# Swapping side chains on a minibinder for type III pantothenate kinase

The landmark of this site was a tryptophan on a strand of the target, a type III pantothenate kinase from Cyanobacteriota. A 64-residue minibinder started with its first helix across that tryptophan and its second against a neighbouring patch. All structures and binding outcomes here were computed, and none was measured.

Target sequence: MRHPSSQGCGGRFDGRGDLSVSVRGDGQALLIGNSRWHWAQYNGERWSVEHTDPAPERIGDALNVWAAVGPVPAVLERLDDRRIRTRDVPLDHAPPWLGVDRALGSWQAWRRSQHLEHDCSQGLTVVDAGTVLSITVLDADGCFRGGQLIPGYRLQLRAMAEGTAALPSTLAWPDQNDPFPQNTVAAMQQGVVRGLVAAIQQAQRCAGGVLWLCGGDAQLLAPQLSHASDPVHVSSDLQLEGLMELSGGLSSNPDR

Starting binder: MTDKQILDFLLFRMENLNSEFQSLRSKVGSPDDMSESQKAQFRLLVEKFYDLVSETSAFIASKK

This is the structural model for those sequences.
Amino acid sequence: MRHPSSQGCGGRFDGRGDLSVSVRGDGQALLIGNSRWHWAQYNGERWSVEHTDPAPERIGDALNVWAAVGPVPAVLERLDDRRIRTRDVPLDHAPPWLGVDRALGSWQAWRRSQHLEHDCSQGLTVVDAGTVLSITVLDADGCFRGGQLIPGYRLQLRAMAEGTAALPSTLAWPDQNDPFPQNTVAAMQQGVVRGLVAAIQQAQRCAGGVLWLCGGDAQLLAPQLSHASDPVHVSSDLQLEGLMELSGGLSSNPDR
Amino acid sequence: MTDKQILDFLLFRMENLNSEFQSLRSKVGSPDDMSESQKAQFRLLVEKFYDLVSETSAFIASKK
Repeated sequence: MRHPSSQGCGGRFDGRGDLSVSVRGDGQALLIGNSRWHWAQYNGERWSVEHTDPAPERIGDALNVWAAVGPVPAVLERLDDRRIRTRDVPLDHAPPWLGVDRALGSWQAWRRSQHLEHDCSQGLTVVDAGTVLSITVLDADGCFRGGQLIPGYRLQLRAMAEGTAALPSTLAWPDQNDPFPQNTVAAMQQGVVRGLVAAIQQAQRCAGGVLWLCGGDAQLLAPQLSHASDPVHVSSDLQLEGLMELSGGLSSNPDR
Repeated sequence: MTDKQILDFLLFRMENLNSEFQSLRSKVGSPDDMSESQKAQFRLLVEKFYDLVSETSAFIASKK
């Protein structure tokens, strides 16, 4: 159980009202990010997760719940009653302008840390290694403290390639871990990775507490953040998990 | 989430974790040849395994 400020917390999903929608066949959840779309699907026995470029043509009656920080296609206007906004996430002291992705990830990390009995006496930090790398800090009571935003791995590489004709275009992850490689592509890759790792480590020194890492580039950064004495908890789809948890699940039967 | 959805999601996570272990295994020629990055990846997968065991146990305990 989160330590919310004054909710009567059983929990709930009271921020989303009582809407729980399902259709026959697969039920779906969609999180629209700044660059990529994140889908979860449940067919009554199996879950699947998929990450795509924007694909508005895939939106249909199977979509039970959605949230967005990126551009919203017009087709979703008719499904506005299925939208989760920051105010619907039971994250205490979260300002309404906080991106819903950060709210979902932080709330879900807090919930999982309570179930896993992590020592949150110094609070909890969530890093989303997405297009914009976000750092979100909760205090020891699970209340939103604040955070940081940094251009993510791919955004920094794009900026270097677009800002300087002499630098090559690449979005690939490094294939080795030499901190001072001899070629330009590897130097760009290592500089960005190690800069992001250093920024995360500095934020963690300021905040303390349990560290969670999610997002598309989580597995790129996690090995350099992992220590025997300071584990990092990695769940790439943490925000999508939060969306599914808040919605009360996905259902193929909308009989309510 | 319903109890069935939670159990099916835990299974989904177990299957993904196994796939991650097999991917790492396919890249390692010999245990003596693991890079420091590969060792860190292995440690992270072991931590995911421990978390999954703990979360499964907690869910089962919560039913009684």

Each trial made one or more swaps in the incumbent, meaning the best design up to that point.

## 1. F12T

Given F12T, the binder was predicted to bind the target far worse. F12, on helix 1, had rested against target strand residues W47, S48 and V49, and with threonine there the binder could not be placed reliably. A small, polar, β-branched side chain probably covered too little of that surface, and it may also have suited the helix poorly. The starting design remained the incumbent.

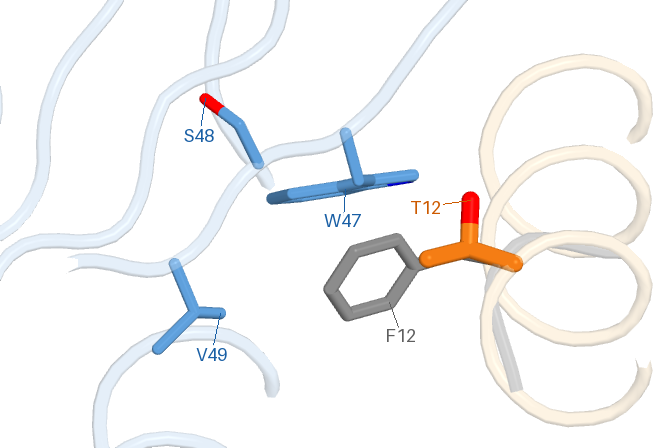
F12T laid onto the earlier pose, with the old side chain gray, the new one orange, and target W47, S48 and V49 blue. Dashes in these pictures mark polar contacts in a single prediction; the description keeps to bonds found in a majority of the models.

## 2. F9W

Binding-wise, the F9W variant was predicted to be improved. On helix 1, phenylalanine had touched target W47, E241 and M244. Tryptophan kept those contacts, reached target V49 and formed a hydrogen bond to E241. The likely explanation was that indole offers both a broader hydrophobic face and an NH donor, which phenylalanine lacks. F9W was carried forward.

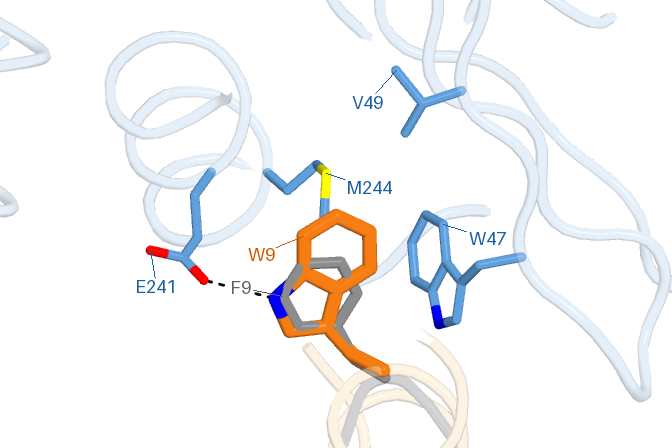
F9W among target W47, V49, E241 and M244.

## 3. K4Y

For K4Y, predicted binding stayed about level with the incumbent's. The helix 1 lysine had only grazed target Y42, G44 and E45, and tyrosine merely brushed Y42. The position apparently lay too near the rim for a ring to bury much surface, and K4 stayed.

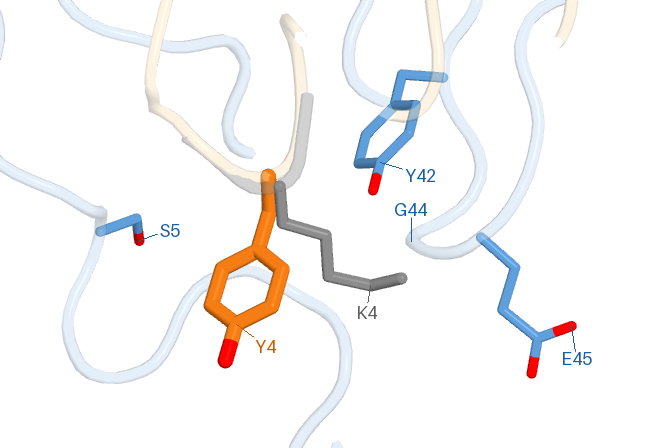
K4Y with target S5, Y42, G44 and E45.

## 4. Q5L

After Q5L, the binder was expected to hold the target more loosely than the incumbent did. Q5, on helix 1, had nestled against target Y42, W47 and G249 and hydrogen-bonded to the backbone of L250. Leucine still met Y42 and W47 and kept the main-chain hydrogen bond to W47, but it lost G249 and L250. Binder M1 also slipped off W47, while binder K4 gained a hydrogen bond to Y42.

Leucine has no polar tip to offer the target's loop, which plausibly contributed to the loss. The swap was dropped.

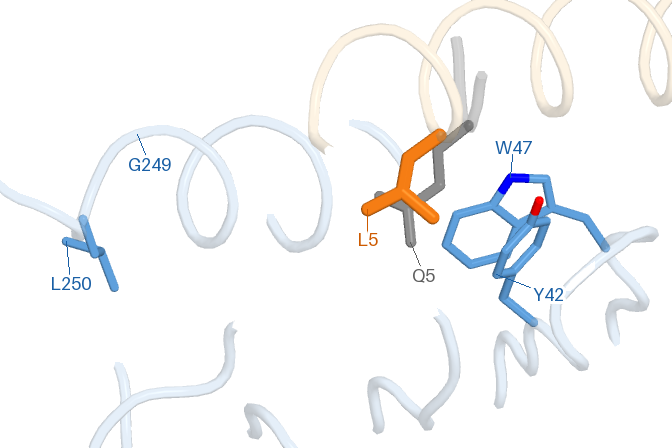
Q5L beside target Y42, W47, G249 and L250.

## 5. R43Y

Placed in the incumbent, R43Y left computed binding about where it was. The helix 2 arginine had skimmed target S226 and A228, and tyrosine found no lasting contact. Neither seemed to contribute much, so R43 remained.

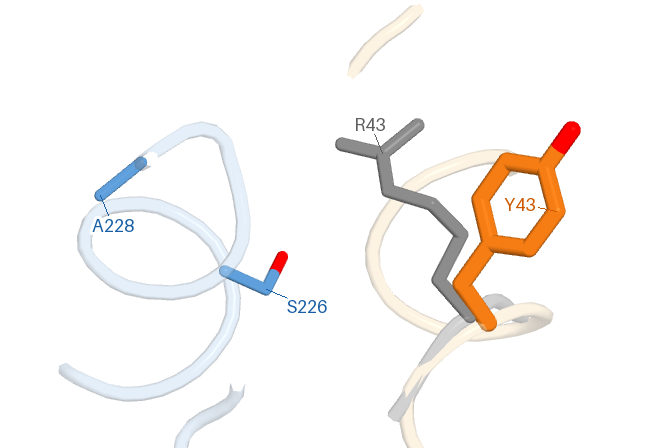
R43Y with target S226 and A228.

## 6. W9Y, E15R and L44E

With W9Y, E15R and L44E together, the binder was predicted to bind far worse. No trustworthy bound arrangement emerged, leaving only the old contacts to reason from. Tyrosine shrank the ring that had spanned target W47, V49, E241 and M244. E15R replaced a helix 1 salt bridge to target R46 with a potential repulsion. L44E put a charge where helix 2 had leaned on target A222, P223 and S226. Any of these could have hurt, and none was kept.

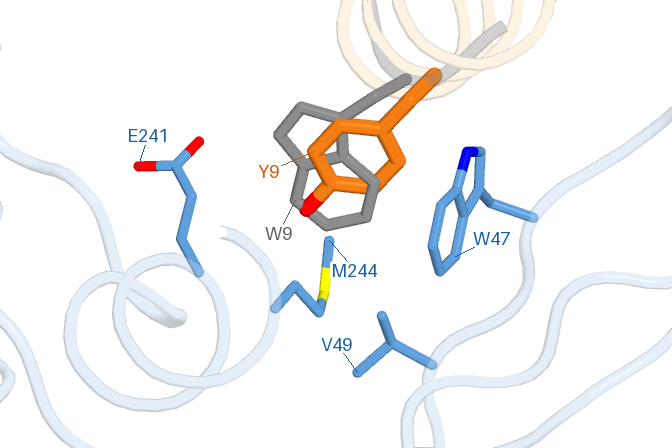
W9Y laid onto the earlier pose, with target W47, V49, E241 and M244.

## 7. K4Q

In modelled binding, the K4Q variant was essentially unchanged. Like tyrosine before it, glutamine retained only a glancing contact with target Y42, giving up those with G44 and E45. Charged, aromatic and neutral polar side chains had now fared alike, suggesting a tolerant position. The incumbent stood.

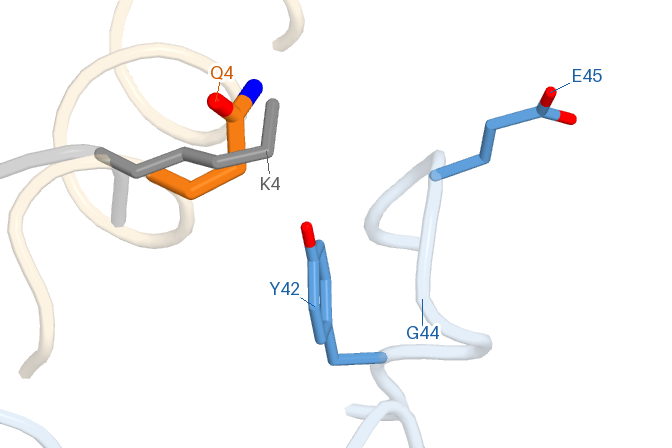
K4Q with target Y42, G44 and E45.

## 8. F12L

For F12L, predicted binding held roughly steady relative to the incumbent. Leucine stayed against target W47 but no longer reached S48 or V49. Set beside the threonine result, this suggested that a reasonably large hydrophobic side chain on W47 was enough, aromatic or not. The swap was not adopted.

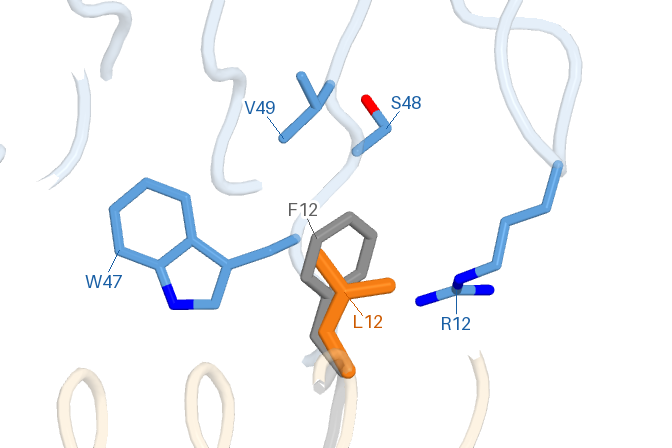
F12L with target R12, W47, S48 and V49.

## 9. F12Y, S37Y and L44V

After F12Y, S37Y and L44V, the binder was predicted to grip the target more tightly than the incumbent did. Y12 kept target W47 and V49 but let go of S48. On helix 2, S37 had scarcely reached target N177 and P223, whereas Y37 lay against both. V44 retained target A222 and traded P223 and S226 for V234, and binder E47 gained contact with target P231.

Aromatic rings often sit well on proline, making Y37 an appealing explanation, but no variant isolated it or either companion. All three swaps went into the new incumbent.

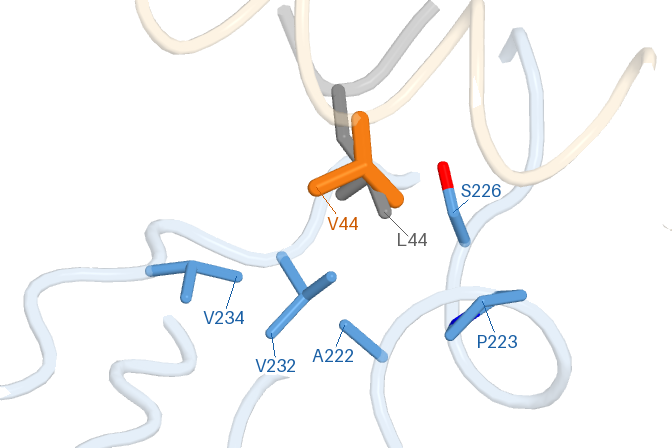
L44V among target A222, P223, S226, V232 and V234.

## 10. Q5E, Y12E and Y37F

Introduced into the incumbent, Q5E, Y12E and Y37F shifted predicted binding unfavorably. E5 preserved glutamine's contacts and added others with target L250 and S251, including hydrogen bonding to S251. E12 kept target W47 and lost V49, while picking up H3 and a salt bridge to R46. F37 met target N177 and P223 just as tyrosine had, and binder M1 gained a backbone hydrogen bond with target E245.

Those mostly richer contacts did not explain the decline. One possibility was the cost of stripping water from carboxylates beside target W47, though blame could not be assigned to one swap. The set was discarded.

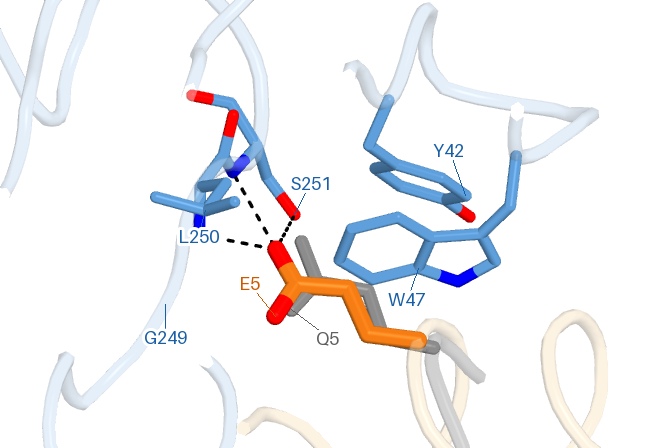
Q5E beside target Y42, W47, G249, L250 and S251.

## 11. K48Q

Given K48Q, the binder was expected to bind much as before. Glutamine leaned on target V234 as the helix 2 lysine had, although binder E20 lost its hydrogen bond to target Q219. The V234 contact probably relied on the aliphatic stem that both side chains share. K48 was retained.

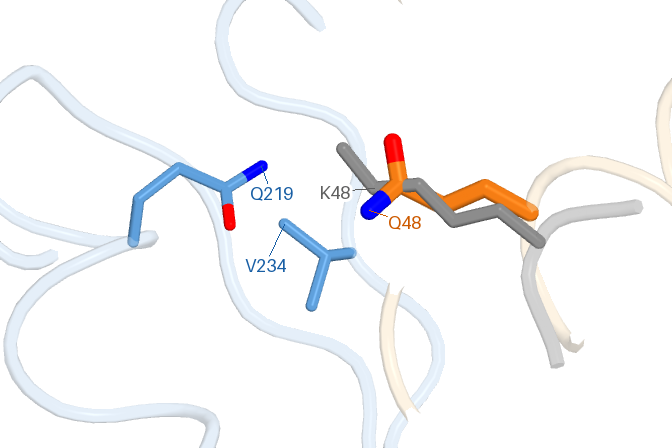
K48Q with target Q219 and V234.

## 12. D8H, K48Q and D51E

Binding-wise, the variant with D8H, K48Q and D51E was computed to be about unchanged. On helix 1, H8 kept aspartate's contacts with target Y42 and E45, including the Y42 hydrogen bond, and it also touched R46 and bonded to the E45 backbone. On helix 2, Q48 stayed on target V234, while E51 kept target L116 and the H233 hydrogen bond and added a salt bridge to R112.

Elsewhere, binder K4 bonded to the target's G44 backbone, binder W9 and Y12 reached target D237, and binder E20 again lost target Q219. Exposed polar contacts compete with water, which may be why the additions brought no clear benefit. The incumbent stayed.

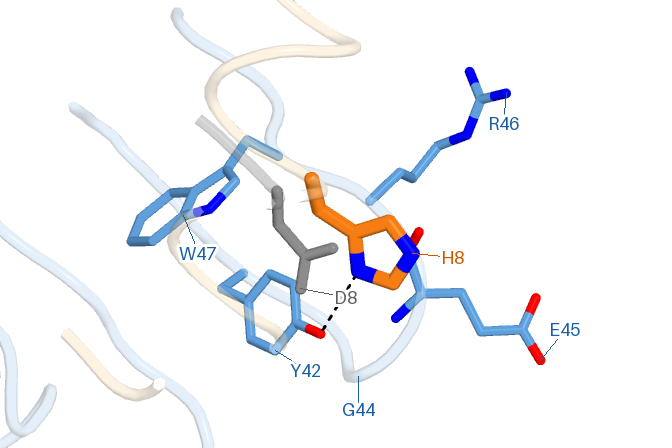
D8H with target Y42, G44, E45, R46 and W47.

## 13. E47D, K48R and D51E

For E47D, K48R and D51E, modelled binding remained close to the incumbent's. The shorter D47 only skirted target S226 and P231, where glutamate had sat against P231. R48 maintained the contact with target V234, and E51 added packing against target H233 while keeping its hydrogen bond and the L116 contact. Every swap conserved charge, so the effects may have been small or offsetting. None was carried forward.

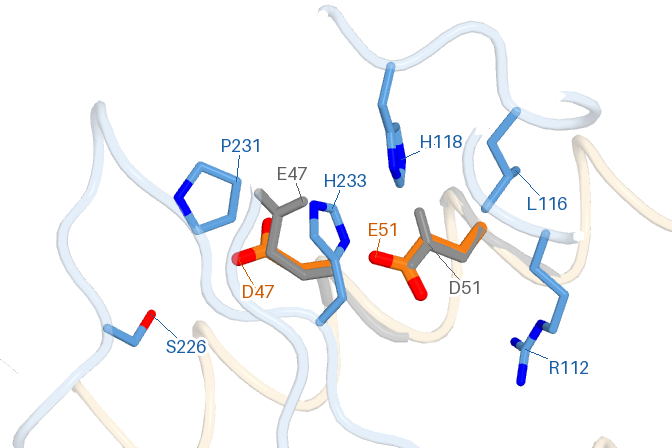
D51E and E47D with target R112, L116, H118, S226, P231 and H233.

## 14. K48R

After K48R alone, the binder was predicted to hold on about as tightly as the incumbent. Arginine rested on target V234, as lysine and glutamine had, supporting the idea that the stem mattered more than the end group. Lysine stayed.

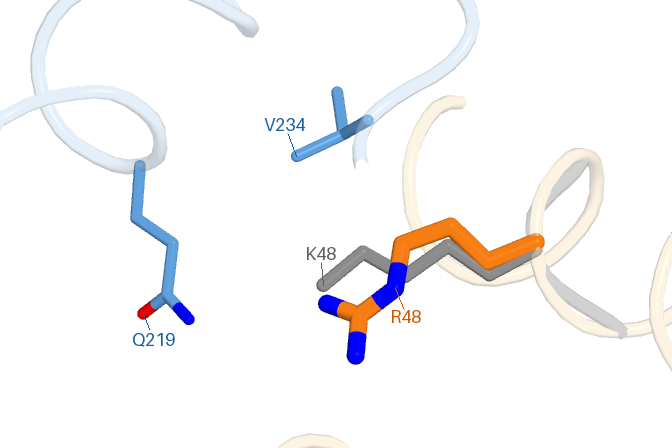
K48R with target Q219 and V234.

## 15. D8H

Placed in the incumbent by itself, D8H left predicted binding about where it was. Histidine again preserved the contacts with target Y42 and E45 and added a hydrogen bond to the E45 backbone. Binder K4, W9 and Y37 gained contacts with target G44, D237 and Q224, respectively. Once more, extra contacts did not amount to an advantage, and D8 was kept.

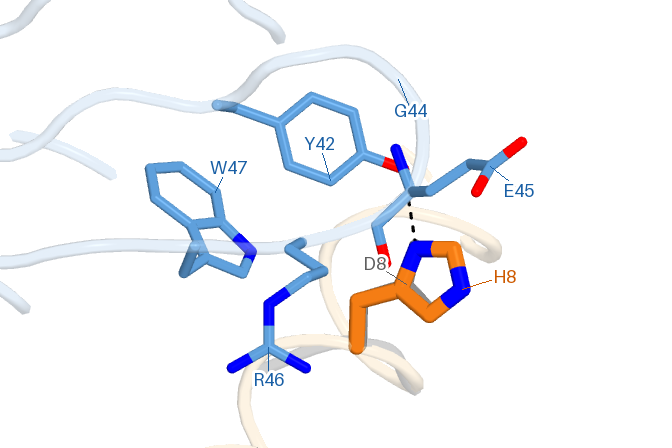
D8H alone, with target Y42, G44, E45, R46 and W47.

## 16. W9E

Given W9E, the binder was predicted to bind far worse. Glutamate still touched target W47 but lost V49 and M244, and the hydrogen bond to target E241 gave way to neighbouring negative charges. Binder M1 came off M244 and binder Q5 stopped packing against W47, although binder K4 gained a bond to the target's G44 backbone. Lost hydrophobic cover and repulsion were the likely causes, and W9 stayed.

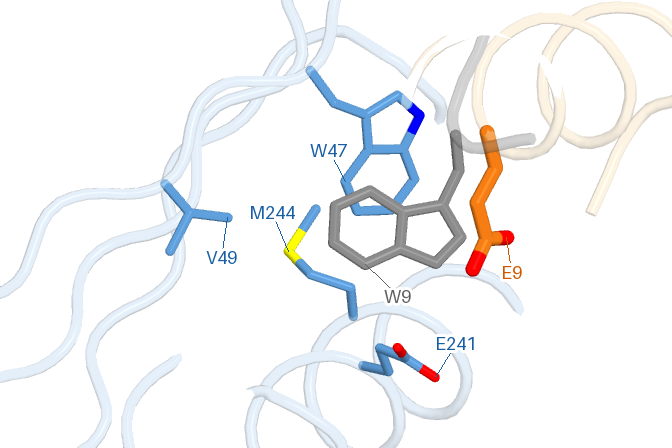
W9E among target W47, V49, E241 and M244.

## The best design and what the target wanted

The best design was the incumbent from trial 9. It carried F9W, F12Y, S37Y and L44V, had a confidently modelled interface, and was predicted to bind better than the start.

Final binder: MTDKQILDWLLYRMENLNSEFQSLRSKVGSPDDMSEYQKAQFRVLVEKFYDLVSETSAFIASKK

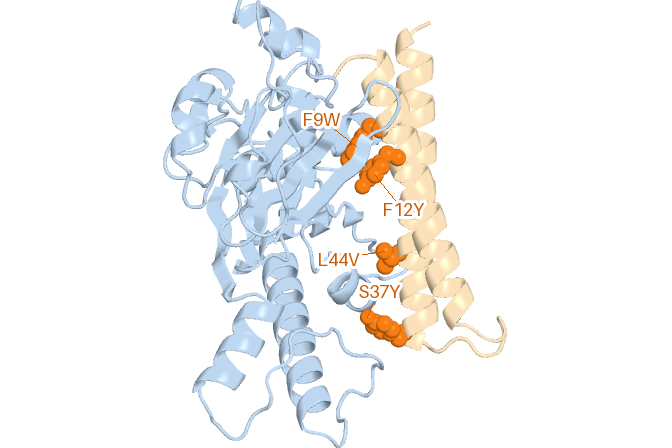
The final complex, with the target pale blue, the binder pale orange, and the side chains changed by F9W, F12Y, S37Y and L44V as orange spheres.

Above all, the predictions favored covering target W47 with helix 1. At binder position 9, tryptophan did best, reaching target V49 and M244 while donating a hydrogen bond to E241. Position 12 suited a sizeable hydrophobic or aromatic residue: phenylalanine, leucine or, in combination, tyrosine. At position 5, glutamine, with its bond to the target's L250 backbone, was preferred to leucine.

On helix 2, the favored design placed tyrosine 37 against target N177 and P223 and valine 44 against A222 and V234, though these were supported only jointly with F12Y. Binder positions 4, 8, 43 and 48 accepted the swaps tried without predicted gain, as did 47 and 51 in combinations that kept them acidic.

The predictions argued most clearly against threonine at 12 and glutamate at 9. On weaker evidence from combined swaps, they also favored keeping acids out of positions 5, 12 and 44, and leaving binder E15 opposite target R46.